Designing an antibody against the toxin RelG

The target is RelG, the toxin of a bacterial toxin–antitoxin pair. The site combines a loop, neighbouring strands and helical edges, mixing hydrophobic and charged side chains.

Target sequence: MTWKVEYLASAAKSFKKIDPQHRRRIRAYLEERVVSLDHPRQLGKPLRGELTEFWRYRVGDYRIICQIQDDRLVVLVVRAAHRKDVYEG

Starting antibody Fv: VH: QVQLQQSGSEMARPGASVKLPCKASGDSFDKALFHWVKQRHGHGPEWIGNIAILIDFINYAEKFKNKVTLTVDRSSRTVYMHLSRLTSEDSAVYYCTRATEGGQLAYWGQGTSLTVSS VL: DILMTQTPLSLPVSLGDQASISCRSSQNLLNIKGDYDLEWYLQRPGQSPKLLIYKASNRFSGVPDRFSGSGSGTDFTLKISRVEAEDLGIYYCFQSKNLPKTFGGGTKLEIK

This is the structural model for those sequences.
Amino acid sequence: MTWKVEYLASAAKSFKKIDPQHRRRIRAYLEERVVSLDHPRQLGKPLRGELTEFWRYRVGDYRIICQIQDDRLVVLVVRAAHRKDVYEG
Amino acid sequence: QVQLQQSGSEMARPGASVKLPCKASGDSFDKALFHWVKQRHGHGPEWIGNIAILIDFINYAEKFKNKVTLTVDRSSRTVYMHLSRLTSEDSAVYYCTRATEGGQLAYWGQGTSLTVSS
Amino acid sequence: DILMTQTPLSLPVSLGDQASISCRSSQNLLNIKGDYDLEWYLQRPGQSPKLLIYKASNRFSGVPDRFSGSGSGTDFTLKISRVEAEDLGIYYCFQSKNLPKTFGGGTKLEIK
């Protein structure tokens, strides 16, 4: 019934390399704002080009790429990285 | 121009594994989304899953999750579909396809016909 | 999973006829952008599927204007205004709104 945030294993590994203050901010945004809505896509934008089925969110200087799994009510974090290092297409 | 080269035919025994290549040409391989589609003789297509090269992310349809593994060799610009524990139900044509800008399945390989011996 | 149901299963025609093929989805295909995530494909005998229509009503590059798509919600239609020999084959609708992505069962367009 309620949307949840999950992390792909590789994304979780890279997420741990982010400064703890920024990690807490990103986690709070996803868990408290994005998934608190019945429509988690509302705060995000699709990626461009061939990857339009993936969604992105911005938290400060970080870009978070997710897959929205409607059948499981899961926002799956695929990648979390500084904006300079993330594909924007 | 986007072109996808697949092997024409593959033969395997029940219980074995097979690795089906899809060699891609065209620009922006690193930004590509490749899909795989199964079509048994006399049946409609089934979407198996896709692989997003740039973000190293793979989706599988639940039906295929324990049968199929998708991999990529970036140096040869080849996407592979691995099928395990083969049965006669795996006999089919397998297509690889690349998404357009906008995400539609527009560029298709010729398909690989897999026959699992009865 | 979203079930895609096509009718008719077989559609016999004469060349030059108008043809109409129906696709119904078990869930609304409207996405957050206001587009329908519904595609139409033609598979000619011995060939890979070819994209005809995307977002329910847009012709893909190179597709003749005798093909048109329409519909909304859960109910979609592909029309061919004047059937030509190269149009014969099996037509599939396809939804890309939810995972897993799913095809309809097909409609065979054939000469009567």
């Amino acid at each position: 019934m309620t949307w949840k945030v999950e992390y792909l294993a590789s994304a979780a590994k890279s997420f741990k390399k982010i400064d703890p203050q920024h990690r807490r901010r990103i986690r709070a945004y996803l868990e408290e704002r994005v998934v608190s809505l019945d429509h988690p896509r509302q705060l995000g934008k699709p990626l461009r080009g061939e990857l339009t089925e993936f969604w992105r969110y911005r938290v400060g200087d970080y870009r978070i790429i997710c897959q929205i799994q409607d059948d499981r009510l899961v926002v799956l974090v695929v990648r979390a990285a500084h904006r300079k290092d993330v594909y924007e297409g | 121009q986007v072109q996808l080269q697949q092997s024409g035919s593959e033969m395997a025994r029940p219980g074995a594994s097979v690795k089906l290549p899809c060699k891609a040409s065209g620009d922006s391989f690193d930004k590509a989304l490749f899909h795989w589609v199964k079509q048994r003789h006399g049946h409609g297509p089934e979407w198996i899953g896709n692989i997003a090269i740039l973000i190293d992310f793979i989706n599988y349809a639940e039906k295929f999750k324990n049968k199929v593994t998708l991999t990529v060799d970036r140096s040869s610009r080849t996407v592979y579909m691995h099928l395990s524990r083969l049965t006669s139900e795996d006999s089919a044509v397998y297509y690889c396809t690349r998404a357009t800008e906008g995400g539609q399945l527009a560029y298709w390989g010729q398909g690989t016909s897999l026959t699992v011996s009865s | 999973d979203i079930l895609m149901t096509q009718t008719p299963l077989s559609l016999p025609v004469s060349l030059g006829d108008q043809a109409s093929i129906s696709c119904r989805s078990s869930q609304n295909l409207l996405n957050i952008k206001g587009d329908y995530d519904l595609e139409w494909y033609l598979q000619r005998p011995g060939q890979s599927p070819k994209l005809l229509i995307y977002k329910a009503s847009n012709r893909f590059s190179g597709v003749p204007d005798r093909f048109s798509g329409s519909g909304s919600g859960t109910d979609f239609t592909l029309k061919i205004s004047r059937v030509e020999a190269e149009d014969l084959g099996i037509y599939y609708c396809f939804q890309s709104k939810n995972l897993p992505k799913t095809f309809g069962g097909g409609t065979k367009l054939e000469i009567k």

All structures and outcomes here are computed predictions, untested by experiment. Numbering is sequential along each chain, and residues without a heavy-chain or light-chain label belong to RelG. Each round is compared with the parent sequence, the best design so far.

Q: How does heavy-chain Ala99 to Val affect predicted binding strength?

A: It is about the same, so the parent stays. Either side chain rests against RelG's Glu50 from CDR-H3. The larger valine adds no new partner, and some contacts elsewhere lapse, including heavy-chain Gly102's backbone hydrogen bond to Gly49.

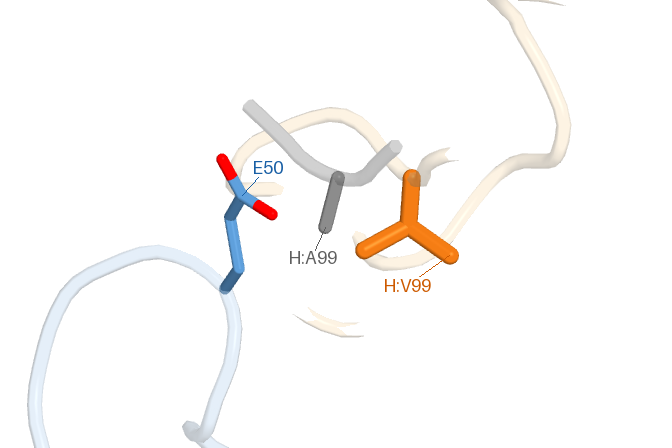
Heavy-chain Ala99 to Val beside Glu50, with the old side chain gray, the new one orange and target residues blue. Dashes in these pictures mark polar contacts in a single prediction; only those that persist from model to model count as bonds in the text.

Q: Does heavy-chain Asp56 to Gly favour or disfavour predicted binding?

A: It disfavours it and is dropped. The CDR-H2 aspartate only grazes RelG's Arg79, yet the glycine variant cannot be placed reliably. Glycine may loosen the loop or remove a mild charge attraction.

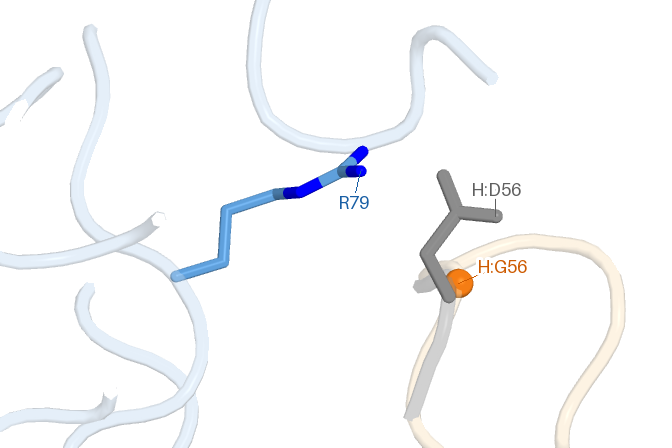
Heavy-chain Asp56 to Gly near Arg79.

Q: Is binding expected to get better or worse with heavy-chain Leu33 to Ile?

A: Much worse, so leucine stays. This CDR-H1 residue lies against RelG's Glu50 and Leu51 and makes a backbone hydrogen bond to Glu50. With isoleucine, no dependable complex emerges. Branching next to the backbone may fit poorly here.

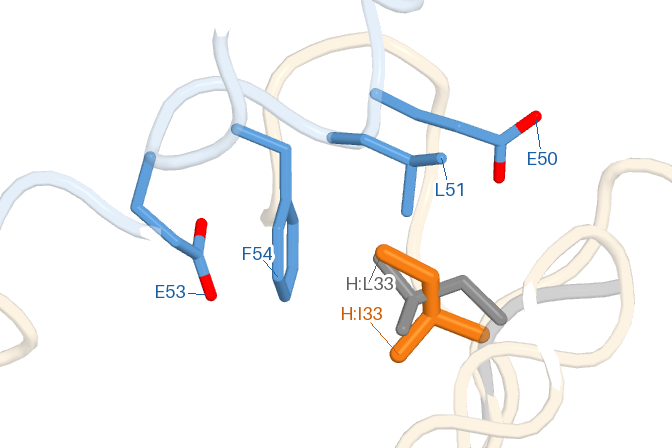
Heavy-chain Leu33 to Ile with Glu50, Leu51, Glu53 and Phe54.

Q: Is it true that heavy-chain Asn50 to Tyr leaves predicted binding unaffected?

A: No, it drops, and the parent stands. In CDR-H2, a hydrogen bond to RelG's Glu53 gives way to contact with Phe54. Heavy-chain Ile55 loses Ile65 and heavy-chain Gly102 loses its bond to Gly49, suggesting that the bulky ring disturbs the surrounding fit.

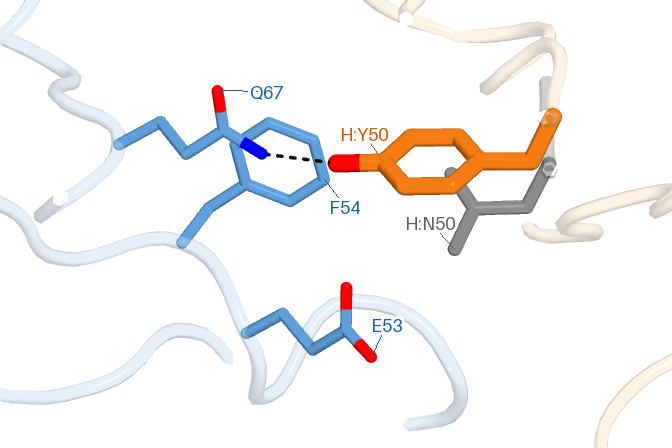
Heavy-chain Asn50 to Tyr with Glu53, Phe54 and Gln67.

Q: Does modelled binding survive heavy-chain Ile55 to Val intact?

A: No, it weakens sharply, and isoleucine stays. From CDR-H2, isoleucine nestles against RelG's Phe54, Ile65 and Arg79, whereas the valine variant's position is uncertain. Valine is also hydrophobic but may be too short to fill this patch.

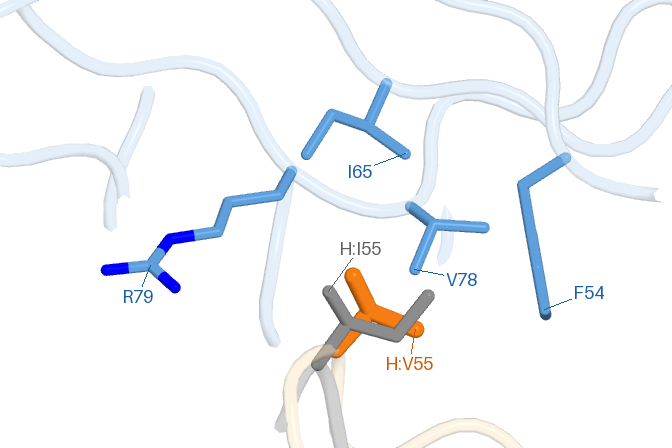
Heavy-chain Ile55 to Val with Phe54, Ile65, Val78 and Arg79.

Q: True or false: with heavy-chain Lys31 to Arg and heavy-chain Phe57 to Met, predicted binding falls below the parent's.

A: True, far below, so neither is kept. The CDR-H1 lysine only brushes RelG's Glu50 and Leu51, while the CDR-H2 phenylalanine covers Leu8, Phe54, Gln67, Leu76 and Val78. The variant finds no convincing placement. Losing the ring is a plausible cause, but the substitutions cannot be separated.

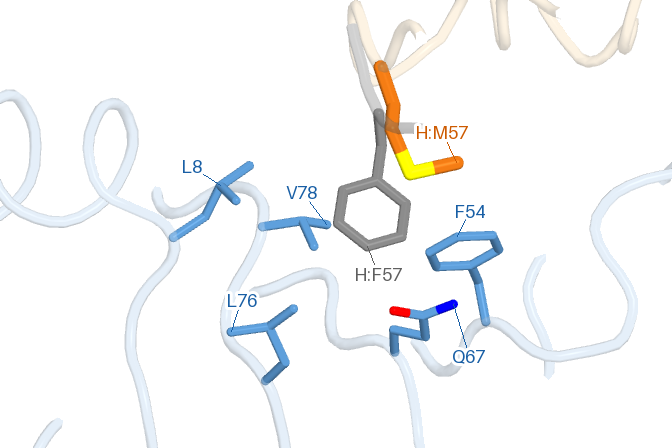
Heavy-chain Phe57 to Met with Leu8, Phe54, Gln67, Leu76 and Val78.

Q: What is the predicted impact of heavy-chain Ala32 to Lys with heavy-chain Phe57 to Thr?

A: Binding strength decreases greatly, and both are discarded. The CDR-H1 alanine sits at the fringe of RelG's Glu50 and Leu51, and the variant's docking is unresolved. Small, polar threonine probably cannot cover the phenylalanine's hydrophobic patch, though the long lysine could also be responsible.

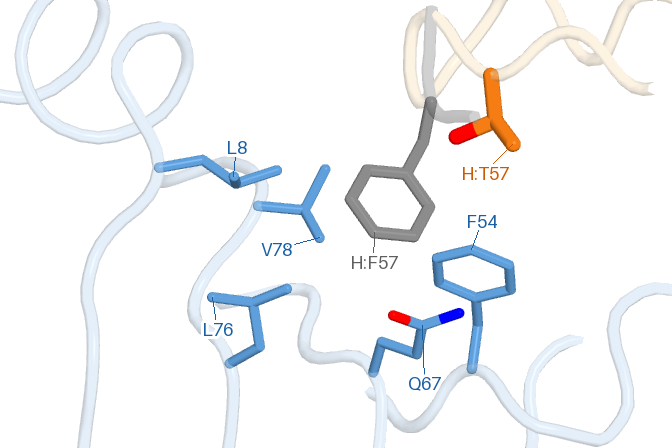
Heavy-chain Phe57 to Thr with Leu8, Phe54, Gln67, Leu76 and Val78.

Q: Does heavy-chain Phe57 to Tyr favour or disfavour modelled binding?

A: It disfavours it, so phenylalanine stays. Tyrosine keeps the same partners and adds a hydrogen bond to RelG's Gln67, so the contacts do not explain the decline. Perhaps its hydroxyl is costly to bury.

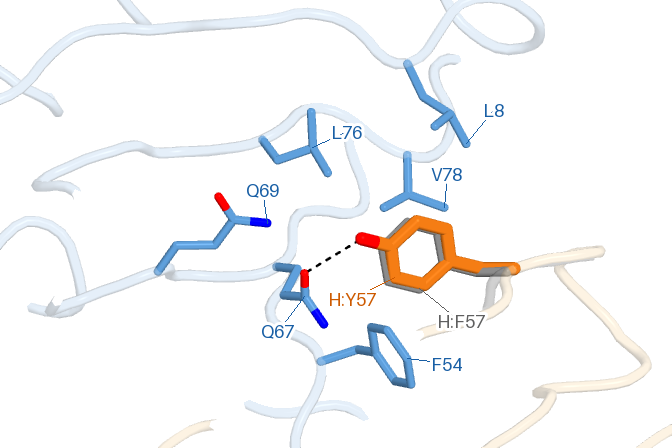
Heavy-chain Phe57 to Tyr with Leu8, Phe54, Gln67, Gln69, Leu76 and Val78.

Q: Does predicted binding get better or worse with heavy-chain Asn59 to Asp?

A: Better, and this becomes the parent sequence. The CDR-H2 position gains a negative charge and keeps its hydrogen bond to RelG's Gln67. Heavy-chain Asn50 and heavy-chain Gly102 lose their bonds to Glu53 and Gly49 respectively, so the contacts leave the gain unexplained.

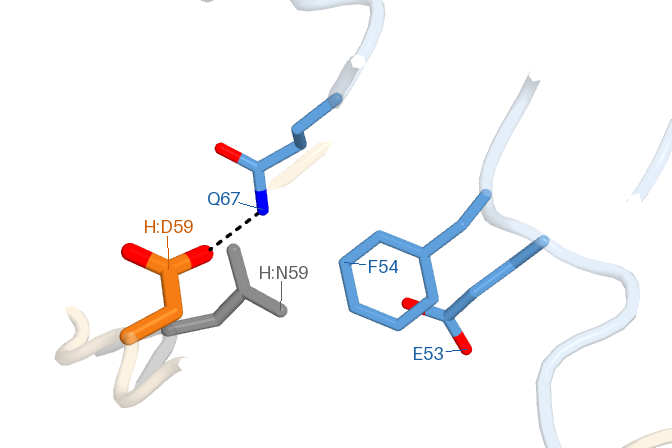
Heavy-chain Asn59 to Asp with Glu53, Phe54 and Gln67.

Q: Would heavy-chain Thr100 to Asn with heavy-chain Glu101 to Thr leave predicted binding unaffected?

A: No, it drops, and neither is retained. In CDR-H3, the first position still skims RelG's Gly49 and Glu50, and the second still meets Gly49. Heavy-chain Ile55 even gains Val78. Nothing here accounts for the loss or singles out either substitution.

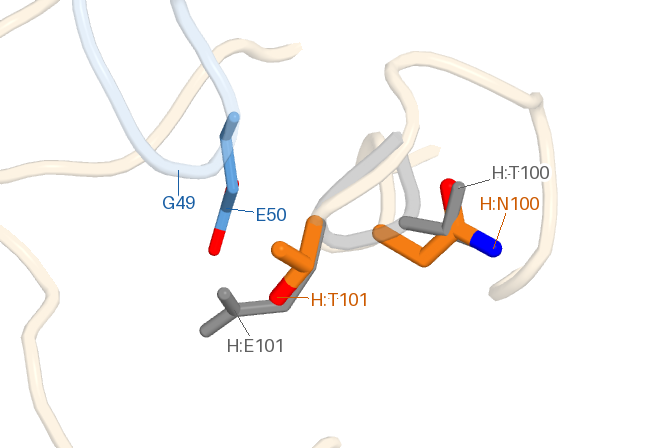
Heavy-chain Thr100 to Asn and Glu101 to Thr beside Gly49 and Glu50.

Q: Does modelled binding survive heavy-chain Thr100 to Ser with light-chain Leu99 to Asn?

A: Yes, and it improves, so both carry forward. Serine remains marginal to RelG's Gly49 and Glu50. In CDR-L3, leucine's contact with Gln67 becomes asparagine's light touch on Glu53, Gln67 and Asp71, polar surroundings that may suit it better.

Heavy-chain Gly102 regains its bond to Gly49, heavy-chain Ala99 meets Glu50 and heavy-chain Ile55 reaches Val78, while heavy-chain Phe57 loses Leu76. Neither substitution can take sole credit.

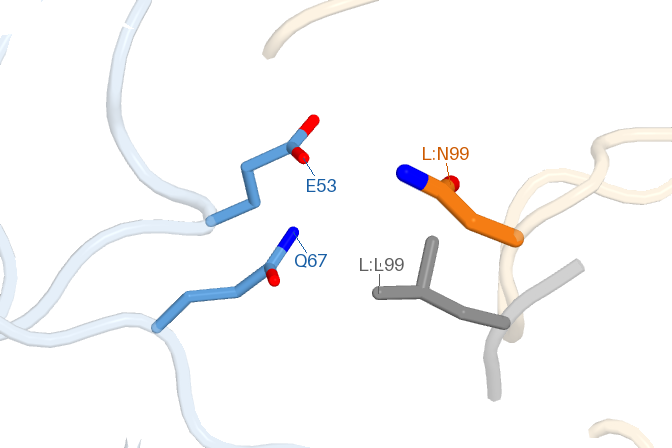
Light-chain Leu99 to Asn with Glu53 and Gln67.

Q: True or false: with heavy-chain Arg98 to Trp, predicted binding falls below the parent's.

A: True, by a wide margin, so arginine stays. It lies along RelG's Glu50 from CDR-H3 and forms a salt bridge with it. Tryptophan offers only a hydrogen bond, suggesting that the charge pairing matters.

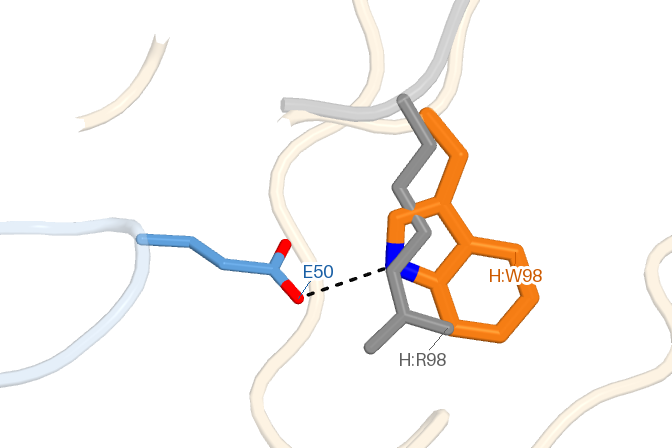
Heavy-chain Arg98 to Trp beside Glu50.

Q: How does heavy-chain Ala52 to Val affect predicted binding strength?

A: It decreases steeply, and the parent stands. The CDR-H2 alanine sits against RelG's Phe54, while the valine variant has no trustworthy arrangement on the target. There is probably too little room for the extra methyl groups.

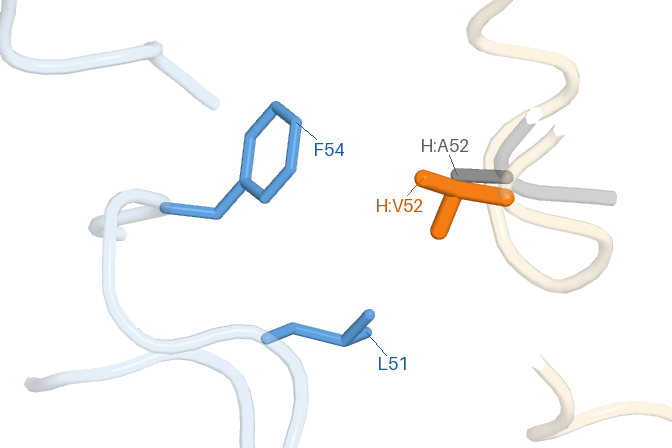
Heavy-chain Ala52 to Val with Leu51 and Phe54.

Q: Does heavy-chain Leu33 to Phe favour or disfavour predicted binding?

A: Neither, it seems, so leucine remains. Phenylalanine preserves the backbone bond and the contacts with RelG's Glu50 and Leu51, and extends to Glu53 and Phe54. The added contact brings no clear benefit, but its tolerance suggests that isoleucine's problem is shape.

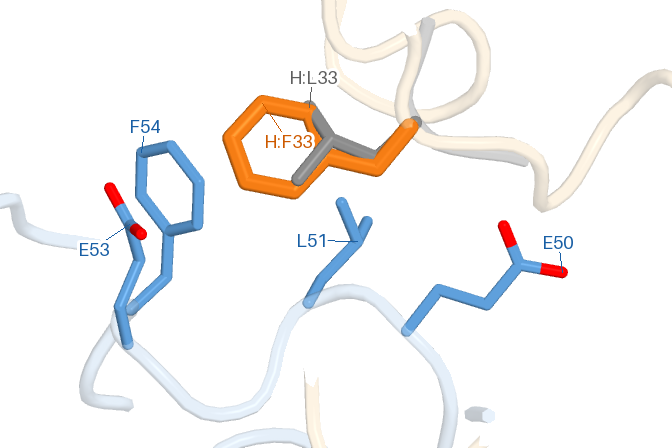
Heavy-chain Leu33 to Phe with Glu50, Leu51, Glu53 and Phe54.

Q: Is binding expected to get better or worse with heavy-chain Ile55 to Asp?

A: Far worse, and it is set aside. Isoleucine now contacts RelG's Phe54, Ile65 and Val78, and the aspartate variant cannot be positioned with confidence. Short and charged, aspartate probably underfills the patch, like valine, and also suits its hydrophobic surface poorly.

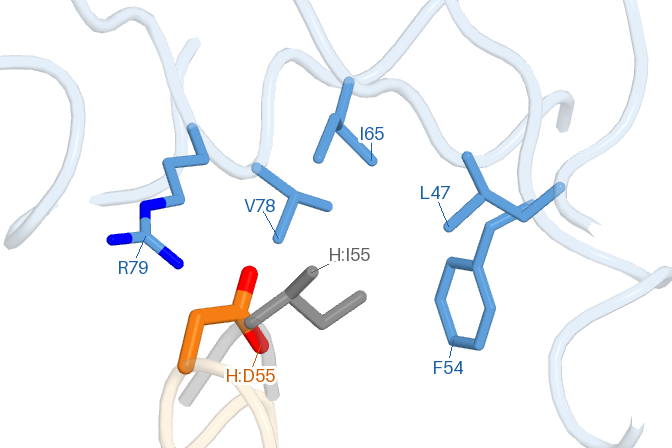
Heavy-chain Ile55 to Asp, overlaid on the parent's pose, with Leu47, Phe54, Ile65, Val78 and Arg79.

Q: Is it true that light-chain Ile32 to Tyr leaves predicted binding unaffected?

A: No, it rises, and tyrosine joins the parent sequence. In CDR-L1, the parent's isoleucine contacts RelG's Arg41, whereas tyrosine spans Arg41 and Trp55. A broad aromatic ring plausibly suits these flat side chains. Light-chain Asn98 also gains contact with Asp71.

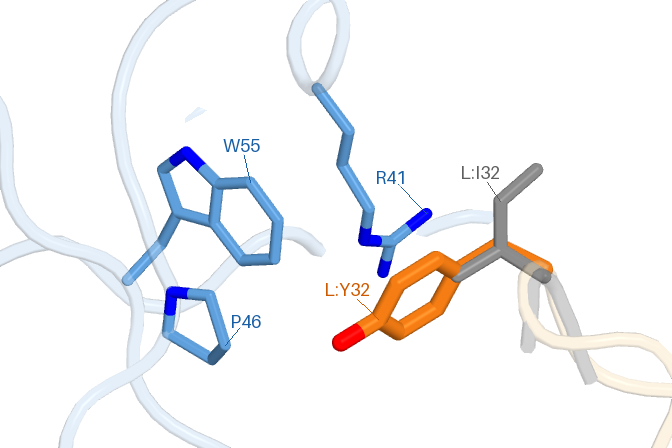
Light-chain Ile32 to Tyr with Arg41, Pro46 and Trp55.

Q: Does modelled binding survive light-chain Tyr32 to Asn intact?

A: No, it weakens, so tyrosine stays. Asparagine keeps RelG's Arg41 but misses Trp55, and light-chain Asn98 loses Asp71. This reversal supports the idea that the ring's reach matters.

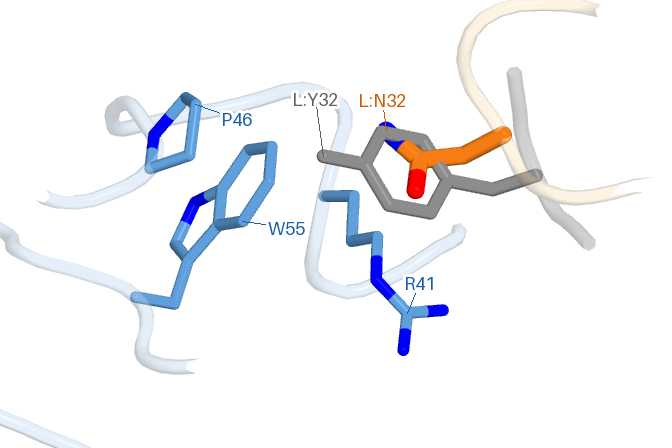
Light-chain Tyr32 to Asn with Arg41, Pro46 and Trp55.

Q: True or false: with heavy-chain Leu33 to Arg, predicted binding falls below the parent's.

A: True, far below, and leucine is kept. Arginine retains the backbone bond to RelG's Glu50, forms a salt bridge with Glu53 and meets Phe54, but gives up Leu51. Heavy-chain Ala52, Ile55 and Arg98 lose their snug contacts with Phe54, Val78 and Glu50 respectively. The salt bridge apparently cannot repay that disruption.

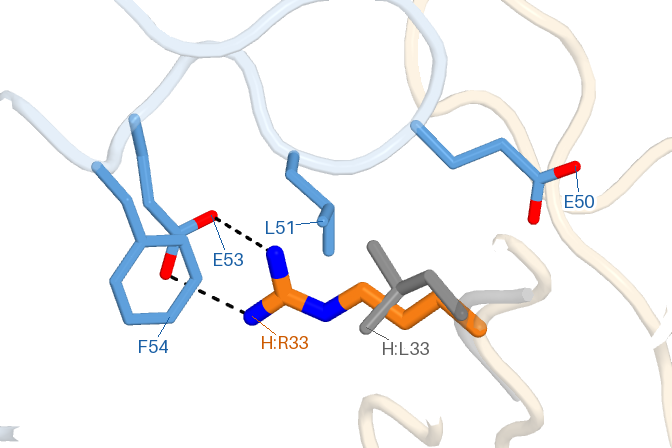
Heavy-chain Leu33 to Arg with Glu50, Leu51, Glu53 and Phe54.

The best design overall carries heavy-chain Asn59 to Asp and Thr100 to Ser, with light-chain Ile32 to Tyr and Leu99 to Asn. It is predicted to bind far better than the start, with a confidently modelled interface.

Final sequence: VH: QVQLQQSGSEMARPGASVKLPCKASGDSFDKALFHWVKQRHGHGPEWIGNIAILIDFIDYAEKFKNKVTLTVDRSSRTVYMHLSRLTSEDSAVYYCTRASEGGQLAYWGQGTSLTVSS VL: DILMTQTPLSLPVSLGDQASISCRSSQNLLNYKGDYDLEWYLQRPGQSPKLLIYKASNRFSGVPDRFSGSGSGTDFTLKISRVEAEDLGIYYCFQSKNNPKTFGGGTKLEIK

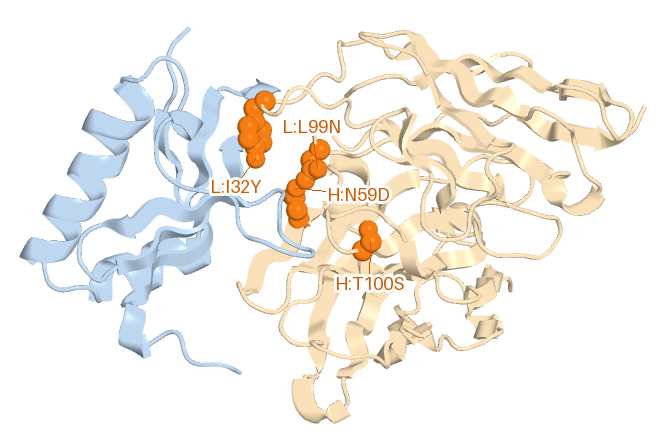
The final complex, with RelG pale blue, the antibody pale orange and side chains that differ from the start as orange spheres.

On RelG's hydrophobic patch around Phe54, Ile65 and Val78, the predictions favour a closely fitted CDR-H2: a small heavy-chain Ala52, a full-length hydrophobic heavy-chain Ile55 and a plain aromatic heavy-chain Phe57. At the target's loop, they favour positive heavy-chain Arg98 against Glu50, and leucine or phenylalanine at heavy-chain position 33 against Leu51. Backbone hydrogen bonds and light-chain Lys101's salt bridge to Glu53 complete this region.

Toward the edges, the predictions favour aromatic light-chain Tyr32 across Arg41 and Trp55, aspartate at heavy-chain position 59, and the small polar pairing of heavy-chain Ser100 with light-chain Asn99. They argue against crowding heavy-chain positions 50 and 52, shortening position 55, putting glycine at 56 or isoleucine at 33, and trading hydrophobic fit for an extra hydrogen bond or salt bridge.